# Side-chain changes in a nanobody designed against a Campylobacter YolD-like protein

Target sequence: MNKDRAKIFSSFNPLSTLEKALKAQEREKSEKLDLDESKIEENLNKISKLKPADKVKITYYDGQGYVSIEGLVSNVNLMDKSLTVVKTRVKFDDIYAVEVGL

Starting nanobody: EVQLVESGGGVVQPGRSLRLSCAASGFTISNKGMSWVRQAPGKGLEWIGDILRDGNTIYNPSLKSLVTISRDDSTNTLYLQMNSLRAEDTAIYYCAKGPLLLKSEPNLWGKGTLVTVSS

The site on the YolD-like protein combines a helical face, bearing Glu37, Glu41, Leu44 and Asn45, with a neighbouring patch around Leu78, Met79, Lys81 and Phe92. Initially, the binder's CDR1 and CDR2 loops meet the two glutamates, CDR3 lays leucines against the target's hydrophobic residues, and the framework touches Leu78 and Met79. Numbering is sequential along each chain and follows no antibody scheme.

All structures and binding outcomes here are computer predictions, not measurements. Each variant is compared with its parent, the best design up to that point.

## Leucine 52 to tyrosine

The binder bearing Tyr52 is predicted to engage the target more tightly than the parent does. This CDR2 residue still packs against target Glu41 and Leu44 and now reaches Asn45. The pose shifts: binder Asp54 gains a salt bridge to target Lys49 and binder Asn56 a hydrogen bond to Ser48, while binder Arg53 and Ile58 lose some packing. The larger ring may cover the helix better. The change is kept.

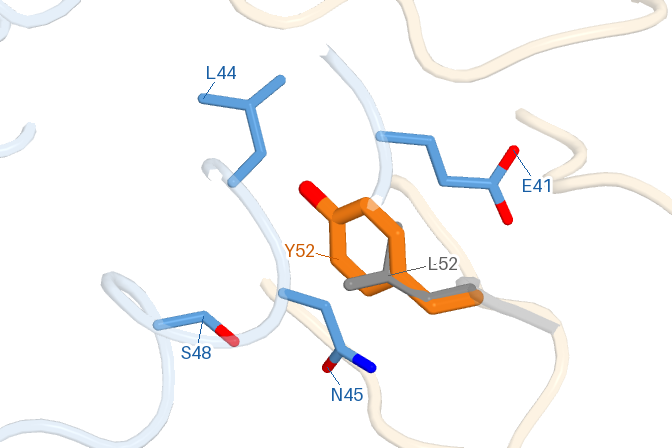
Leucine 52 to tyrosine near target Glu41, Leu44 and Asn45, overlaid in the new pose, with the old side chain gray, the new orange and target residues blue. In every panel, a dashed line is a polar contact in that particular model; the description keeps to bonds found in a majority of the models.

## Asparagine 56 to tryptophan

Predicted binding with Trp56 is greatly reduced. In the parent, CDR2 Asn56 hydrogen-bonds to target Asn45 and Ser48 and rests against Lys49. The variant has no reliable pose, perhaps because the bulky indole cannot replace the small amide in this polar network.

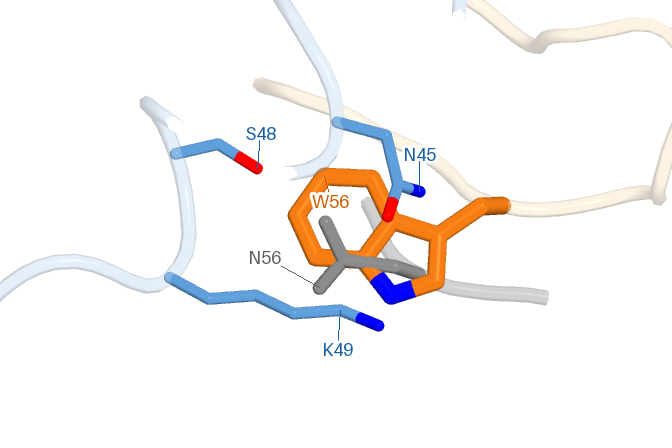
Asparagine 56 to tryptophan beside target Asn45, Ser48 and Lys49.

## Tyrosine 52 to phenylalanine and leucine 102 to serine

Next to the parent, this variant is modelled to bind better. Phe52 retains the tyrosine's contacts and adds target Ser48. In CDR3, Ser102 keeps target Leu44 but gives up Lys81 and Phe92, and a backbone hydrogen bond to Lys81 passes from binder Leu101 to Lys103. Neither the hydroxyl at 52 nor the leucine at 102 appears essential, although their effects cannot be separated. Both changes carry forward.

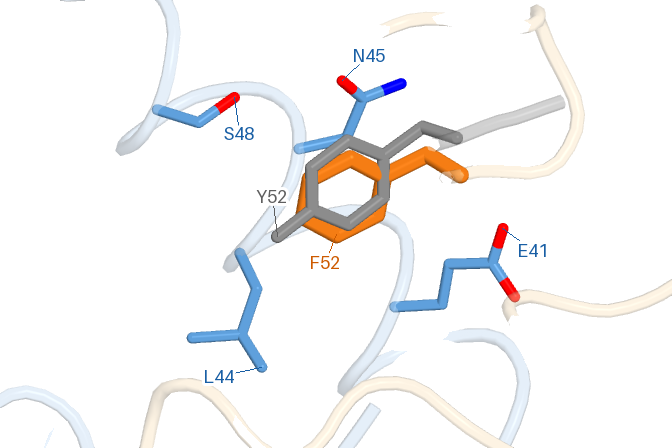
Tyrosine 52 to phenylalanine beside target Glu41, Leu44, Asn45 and Ser48.

## Aspartate 54 to leucine

Swapping in Leu54 yields a much weaker predicted binder. CDR2 Asp54 hydrogen-bonds to target Asn45 and pairs with Lys49. A leucine side chain can do neither, which may explain why this variant cannot be placed with confidence.

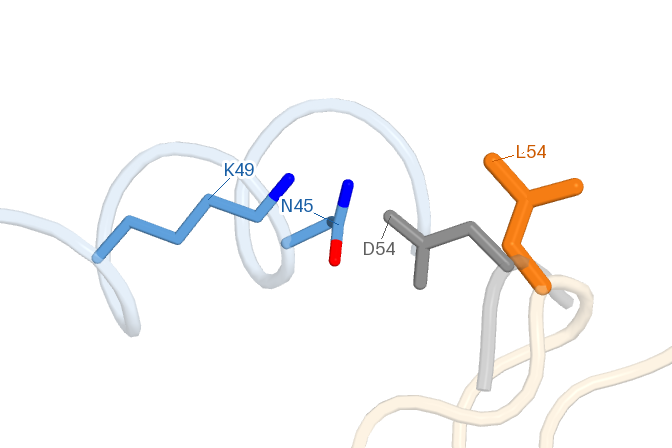
Aspartate 54 to leucine beside target Asn45 and Lys49.

## Phenylalanine 52 to tyrosine, proline 99 to lysine and asparagine 107 to aspartate

The computed verdict on these changes is much worse binding. No dependable pose emerges. In the parent, Phe52 and CDR3 Pro99 both lie against target Glu41 and Leu44, while binder Asn107 has no stable contact. Tyrosine has already been tolerated at 52, so the new CDR3 charges are likelier causes, though neither is isolated here.

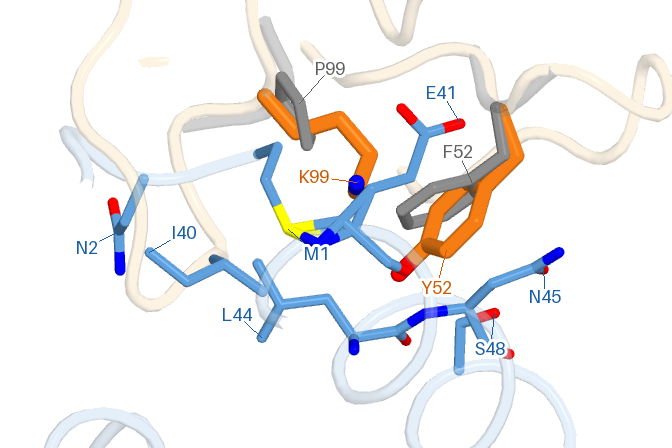
Phenylalanine 52 to tyrosine and proline 99 to lysine, overlaid on the parent pose near target Glu41 and Leu44.

## Proline 99 to histidine, leucine 101 to aspartate, serine 102 to histidine and serine 104 to glutamine

The binder bearing these CDR3 changes is predicted to engage far less tightly than the parent. Pro99, Leu101 and Ser102 all touch target Leu44 in the parent, with Leu101 also reaching Leu78 and Phe92, while Ser104 only grazes target Lys81. The variant's placement is uncertain. Burying a carboxylate at 101 could be costly, but any of the changes may contribute.

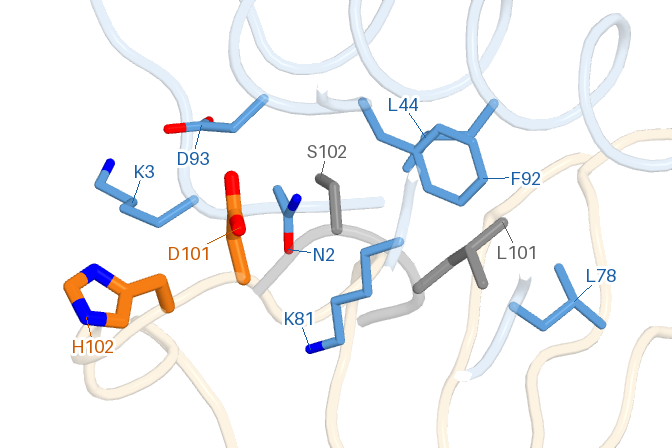
Leucine 101 to aspartate and serine 102 to histidine, overlaid on the parent pose near target Leu44, Leu78 and Phe92.

## Aspartate 54 to leucine and leucine 101 to arginine

Expected binding after this pair of changes falls sharply, and no convincing complex forms. The variant removes the polar links from Asp54 to target Asn45 and Lys49, and puts a charge where Leu101 meets target Leu44, Leu78 and Phe92. Leu54 alone already gives a large loss, so the arginine's share is unknown.

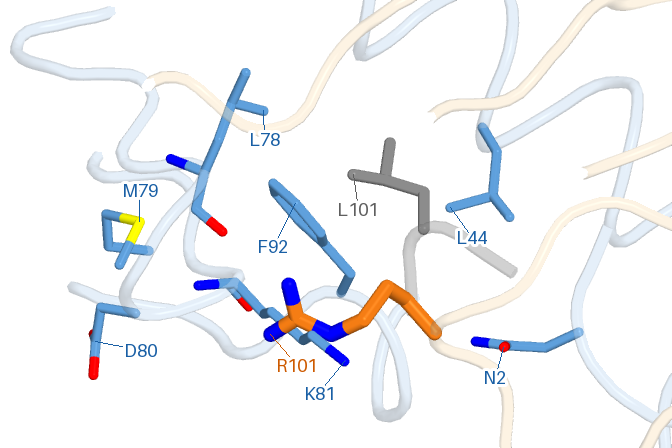
Leucine 101 to arginine, overlaid on the parent pose near target Leu44, Leu78 and Phe92.

## Asparagine 107 to aspartate

Compared with the parent, the Asp107 variant is modelled to bind far worse. Neither residue at this CDR3 position contacts the target steadily. Elsewhere, binder Asp54 loses target Asn45 and Lys49, and binder Asn56 its bond to Ser48, although the Leu100 backbone gains one to target Lys81. The effect seems indirect, as local contacts do not explain it.

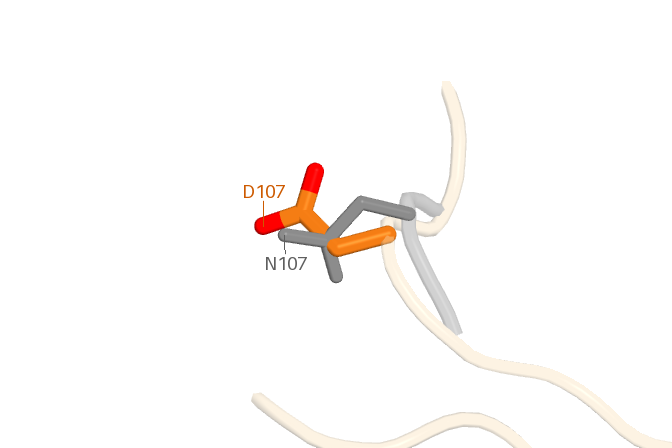
Asparagine 107 to aspartate, overlaid in the new pose, with no target residue close enough to draw.

## Phenylalanine 52 to tyrosine and aspartate 54 to leucine

With Tyr52 and Leu54 swapped in, the nanobody ends up a far weaker predicted binder. It has no trustworthy pose. The ring that lies along the target helix gains only a hydroxyl, so losing the aspartate's bonds to target Asn45 and Lys49 is again the simpler explanation.

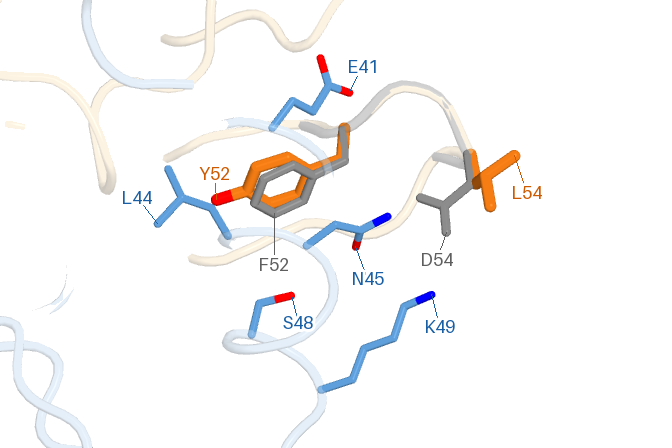
Phenylalanine 52 to tyrosine and aspartate 54 to leucine, overlaid on the parent pose near target Glu41, Asn45 and Lys49.

## Aspartate 54 to asparagine

The computed verdict on Asn54 is a large loss of binding, with the pose unresolved. Asparagine preserves the aspartate's size and can still hydrogen-bond, but cannot form a salt bridge with target Lys49. This suggests that the charge itself matters in this parent.

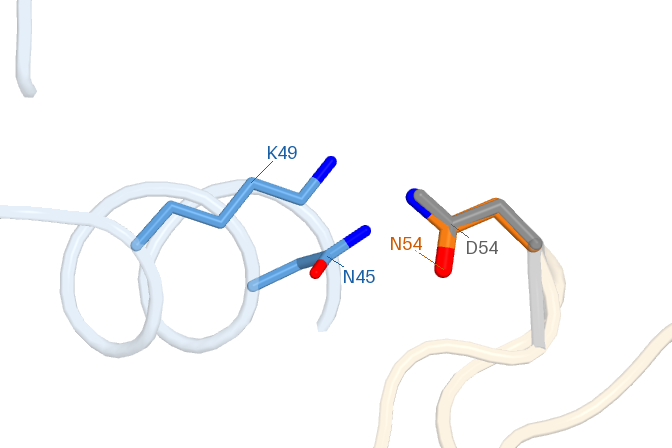
Aspartate 54 to asparagine, overlaid on the parent pose near target Asn45 and Lys49.

## Proline 99 to tryptophan

The binder bearing Trp99 is expected to engage less tightly than the parent. The indole keeps the proline's contacts with target Glu41 and Leu44 and adds Glu37 and Ile40. However, binder Asp54 loses its salt bridge and sits near the like-charged target Glu41, while binder Gly33 and Asn56 lose hydrogen bonds. The added packing apparently does not repay these costs.

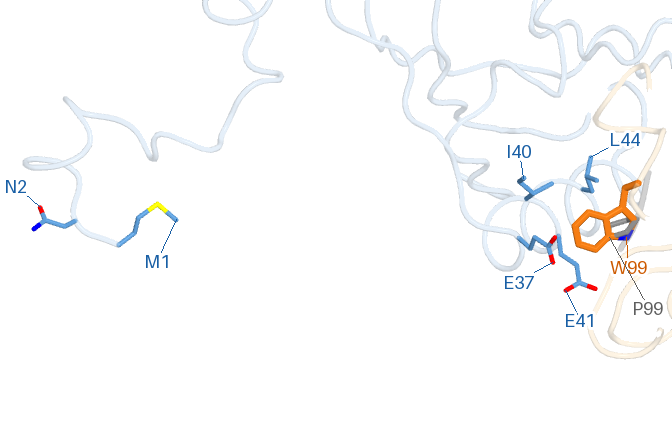
Proline 99 to tryptophan beside target Glu37, Ile40, Glu41 and Leu44.

## Aspartate 54 to leucine and isoleucine 58 to leucine

Predicted binding with Leu54 and Leu58 is greatly reduced. In the parent, CDR2 Ile58 touches target Ser48 and Leu78; the variant's pose is too uncertain to assign contacts. Removing the aspartate could account for the loss, and the conservative change at 58 does not rescue it.

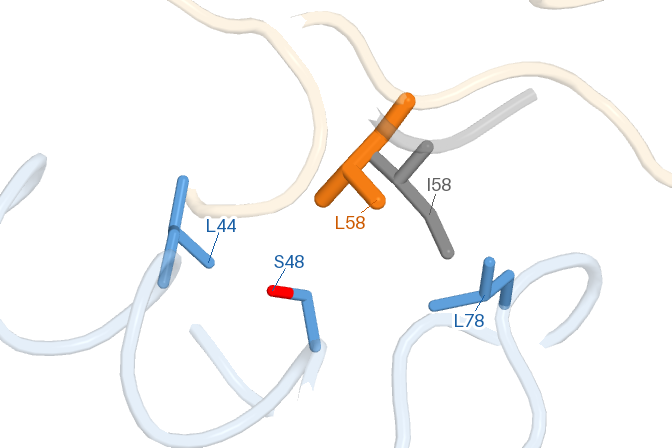
Isoleucine 58 to leucine beside target Leu44, Ser48 and Leu78.

## Aspartate 54 to leucine, asparagine 56 to phenylalanine and lysine 103 to leucine

Next to the parent, this variant is predicted to bind better. The pose shifts, and positions 54 and 56 give up their polar bonds to target Asn45, Ser48 and Lys49. Leu54 now lies against target Glu41 and bonds to it through the backbone, while Phe56 covers Glu41 and Asn45. Leu103 preserves the lysine's backbone bond to target Lys81. Binder Trp47 gains contact with target Met79, and binder Arg53 a salt bridge to Glu37.

Leu54, damaging alone, is thus acceptable in this company, plausibly because the new arrangement no longer depends on target Lys49. All three changes carry forward.

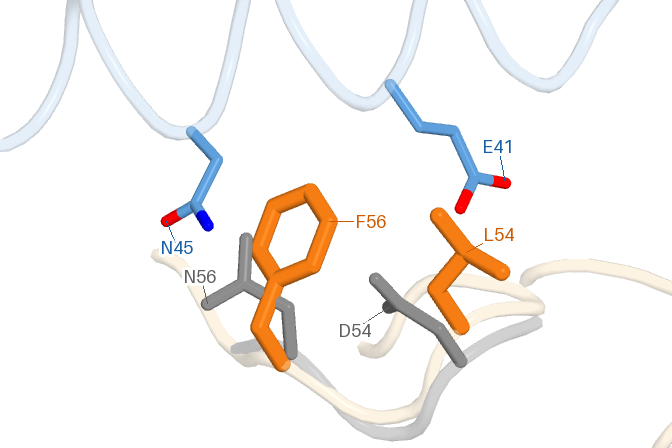
Asparagine 56 to phenylalanine and aspartate 54 to leucine, overlaid in the new pose near target Glu41 and Asn45.

## Asparagine 31 to leucine and phenylalanine 56 to valine

Swapping in Leu31 and Val56 gives a weaker modelled binder. CDR1 position 31 only brushes target Glu37 with either side chain. Val56 still touches target Glu41 and Asn45 and adds a backbone bond to Glu41. Valine may cover the helix less fully than the ring, though an effect of Leu31 cannot be excluded.

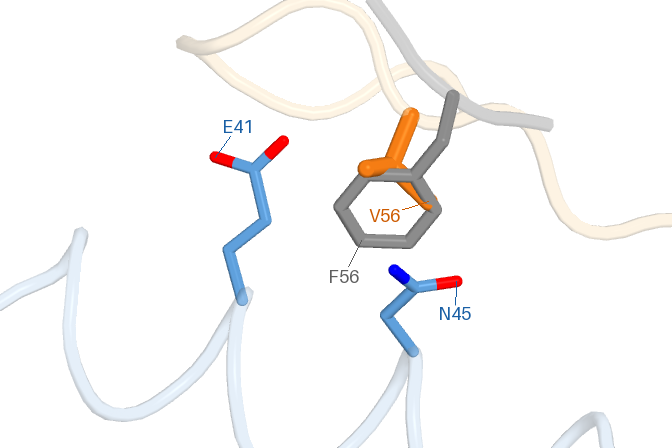
Phenylalanine 56 to valine beside target Glu41 and Asn45.

## Leucine 101 to arginine

The computed verdict on Arg101 alone is much worse binding. Leu101 rests against target Leu78 in this parent, whereas the variant finds no reliable placement. A long, charged side chain probably suits this hydrophobic surface poorly.

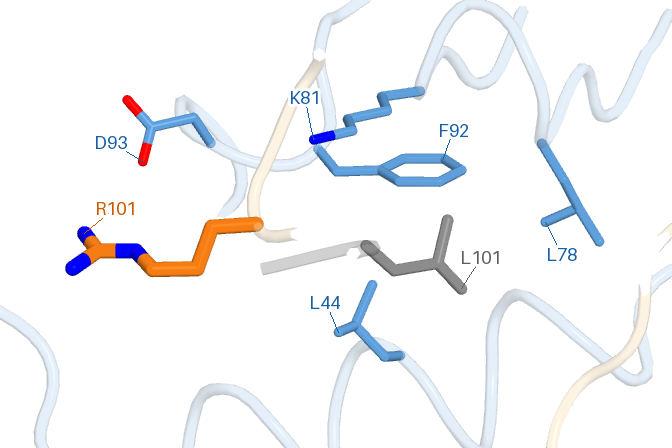
Leucine 101 to arginine, overlaid on the parent pose near target Leu44, Leu78, Lys81 and Phe92.

## Isoleucine 29 to leucine, phenylalanine 52 to tyrosine, threonine 57 to lysine and isoleucine 58 to leucine

The binder bearing these changes is predicted to engage more tightly than the parent. Leu58 exchanges target Leu44 and Ser48 for Leu78 and Lys81, while Tyr52 stays on target Glu41 and Leu44. Positions 29 and 57 make no lasting contact before or after. Binder Asp50 gains a salt bridge to target Lys81 as the Leu103 backbone bond is lost, and binder Arg53 and Leu54 settle against target Glu37. This repacking may underlie the gain, but no single change can be credited. All four are kept.

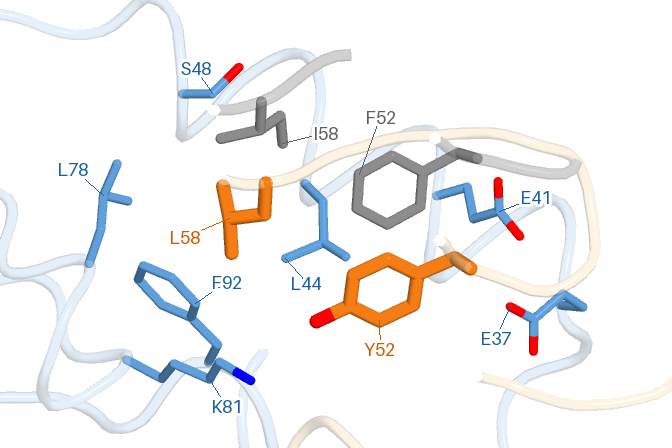
Isoleucine 58 to leucine and phenylalanine 52 to tyrosine beside target Glu41, Leu44, Leu78 and Lys81.

## Glycine 98 to arginine and proline 106 to phenylalanine

Expected binding with Arg98 and Phe106 is reduced. Neither CDR3 position holds a target contact in either design. Replacing glycine and proline may instead reshape the loop: binder Leu101 leaves target Leu44 and Asp93 for Asp34, binder Leu103 moves onto Leu44 and Phe92, and the Leu100 backbone loses its bond to target Lys81.

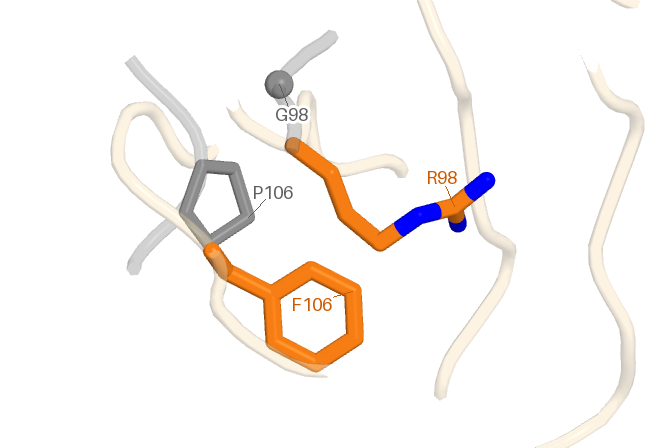
Glycine 98 to arginine and proline 106 to phenylalanine, with no target residue close enough to draw.

## Arginine 53 to glycine, proline 99 to lysine and leucine 101 to arginine

Relative to the parent, this variant is modelled to bind worse. Gly53 keeps the backbone bonds to target Glu37 and Glu41 but loses the arginine's packing against Glu37. Position 99 has no stable contact either way. Where Leu101 sits against target Leu44 and Asp93, Arg101 only skims Ile40 and Asp93, and the Leu100 bond to target Lys81 disappears. Lost packing in either loop could be responsible.

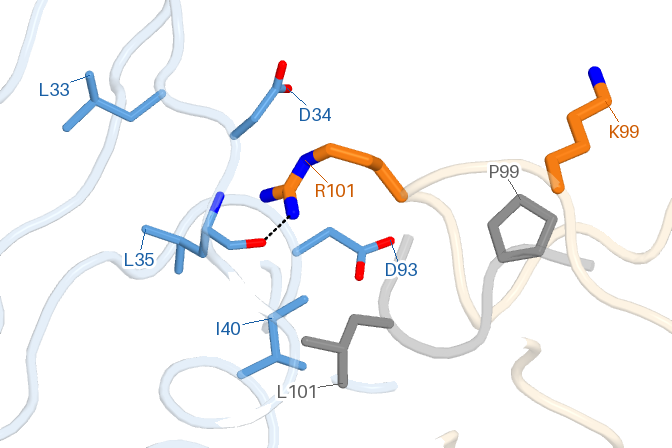
Leucine 101 to arginine and proline 99 to lysine, overlaid in the new pose near target Asp34, Ile40 and Asp93.

## Phenylalanine 56 to serine, leucine 101 to lysine and leucine 103 to lysine

With these polar residues swapped in, the nanobody becomes a much weaker predicted binder. Ser56 adds a hydrogen bond to target Glu41 but lacks the ring's reach to Leu44 and Asn45. Lys101 loses target Leu44 and scarcely meets Asp93, Lys103 loses the leucine's already faint contacts, and binder Leu58 leaves target Leu78. A new hydrogen bond seems a poor exchange for this hydrophobic contact.

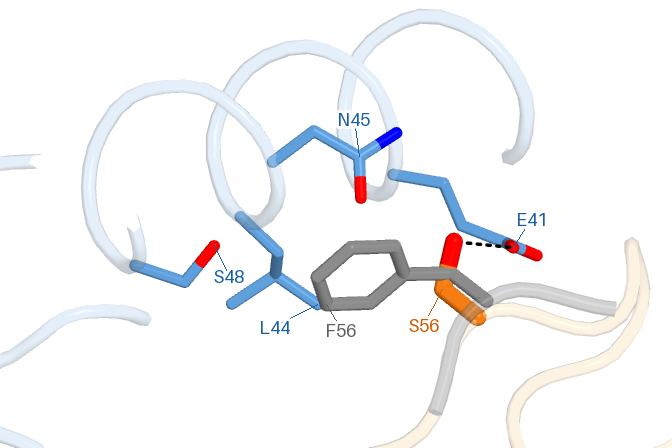
Phenylalanine 56 to serine beside target Glu41, Leu44, Asn45 and Ser48.

## The resulting design and the target's preferences

The best design overall is the variant that introduces Leu29, Tyr52, Lys57 and Leu58, and it inherits Leu54, Phe56, Ser102 and Leu103. It is predicted to bind far better than the starting nanobody, with a confidently modelled interface.

Final sequence: EVQLVESGGGVVQPGRSLRLSCAASGFTLSNKGMSWVRQAPGKGLEWIGDIYRLGFKLYNPSLKSLVTISRDDSTNTLYLQMNSLRAEDTAIYYCAKGPLLSLSEPNLWGKGTLVTVSS

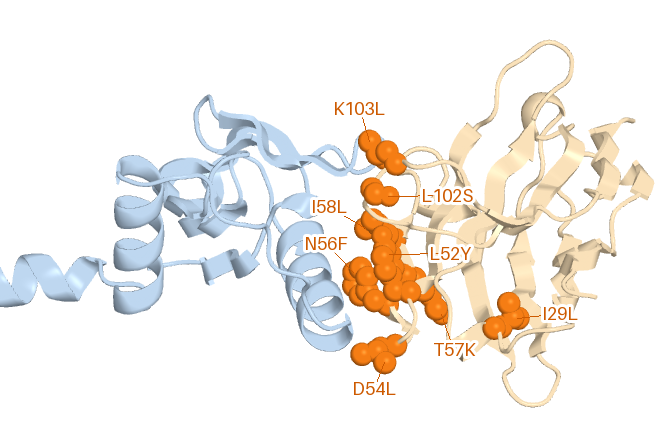
The final complex, with the target pale blue, the binder pale orange and side chains that differ from the start as orange spheres.

The predictions favor a binder whose CDR2 carries much of the interface. Its backbone from 53 to 56 hydrogen-bonds to target Glu41, aromatic rings at 52 and 56 cover the helix around Glu41 and Leu44, and Arg53 and Leu54 lie against target Glu37. Either tyrosine or phenylalanine can serve at 52. Binder Trp47, Leu58, Asn60 and Pro61 cover the target's Leu78 and Met79 loop, while binder Asp50 and the Leu100 backbone hold target Lys81. In CDR3, leucine is favored at 101, beside target Leu44.

The predictions disfavor every variant with a charge at 101, and those that shrink Phe56, although most of these carry other changes too. Replacing Pro99 brings no gain, and changes at CDR3 positions 98, 106 and 107 can be costly without touching the target. Positions 54 and 56 are best treated together: the favored designs pair aspartate with asparagine or, alongside Leu103, leucine with phenylalanine, whereas changing only one member of the polar pair greatly weakens predicted binding.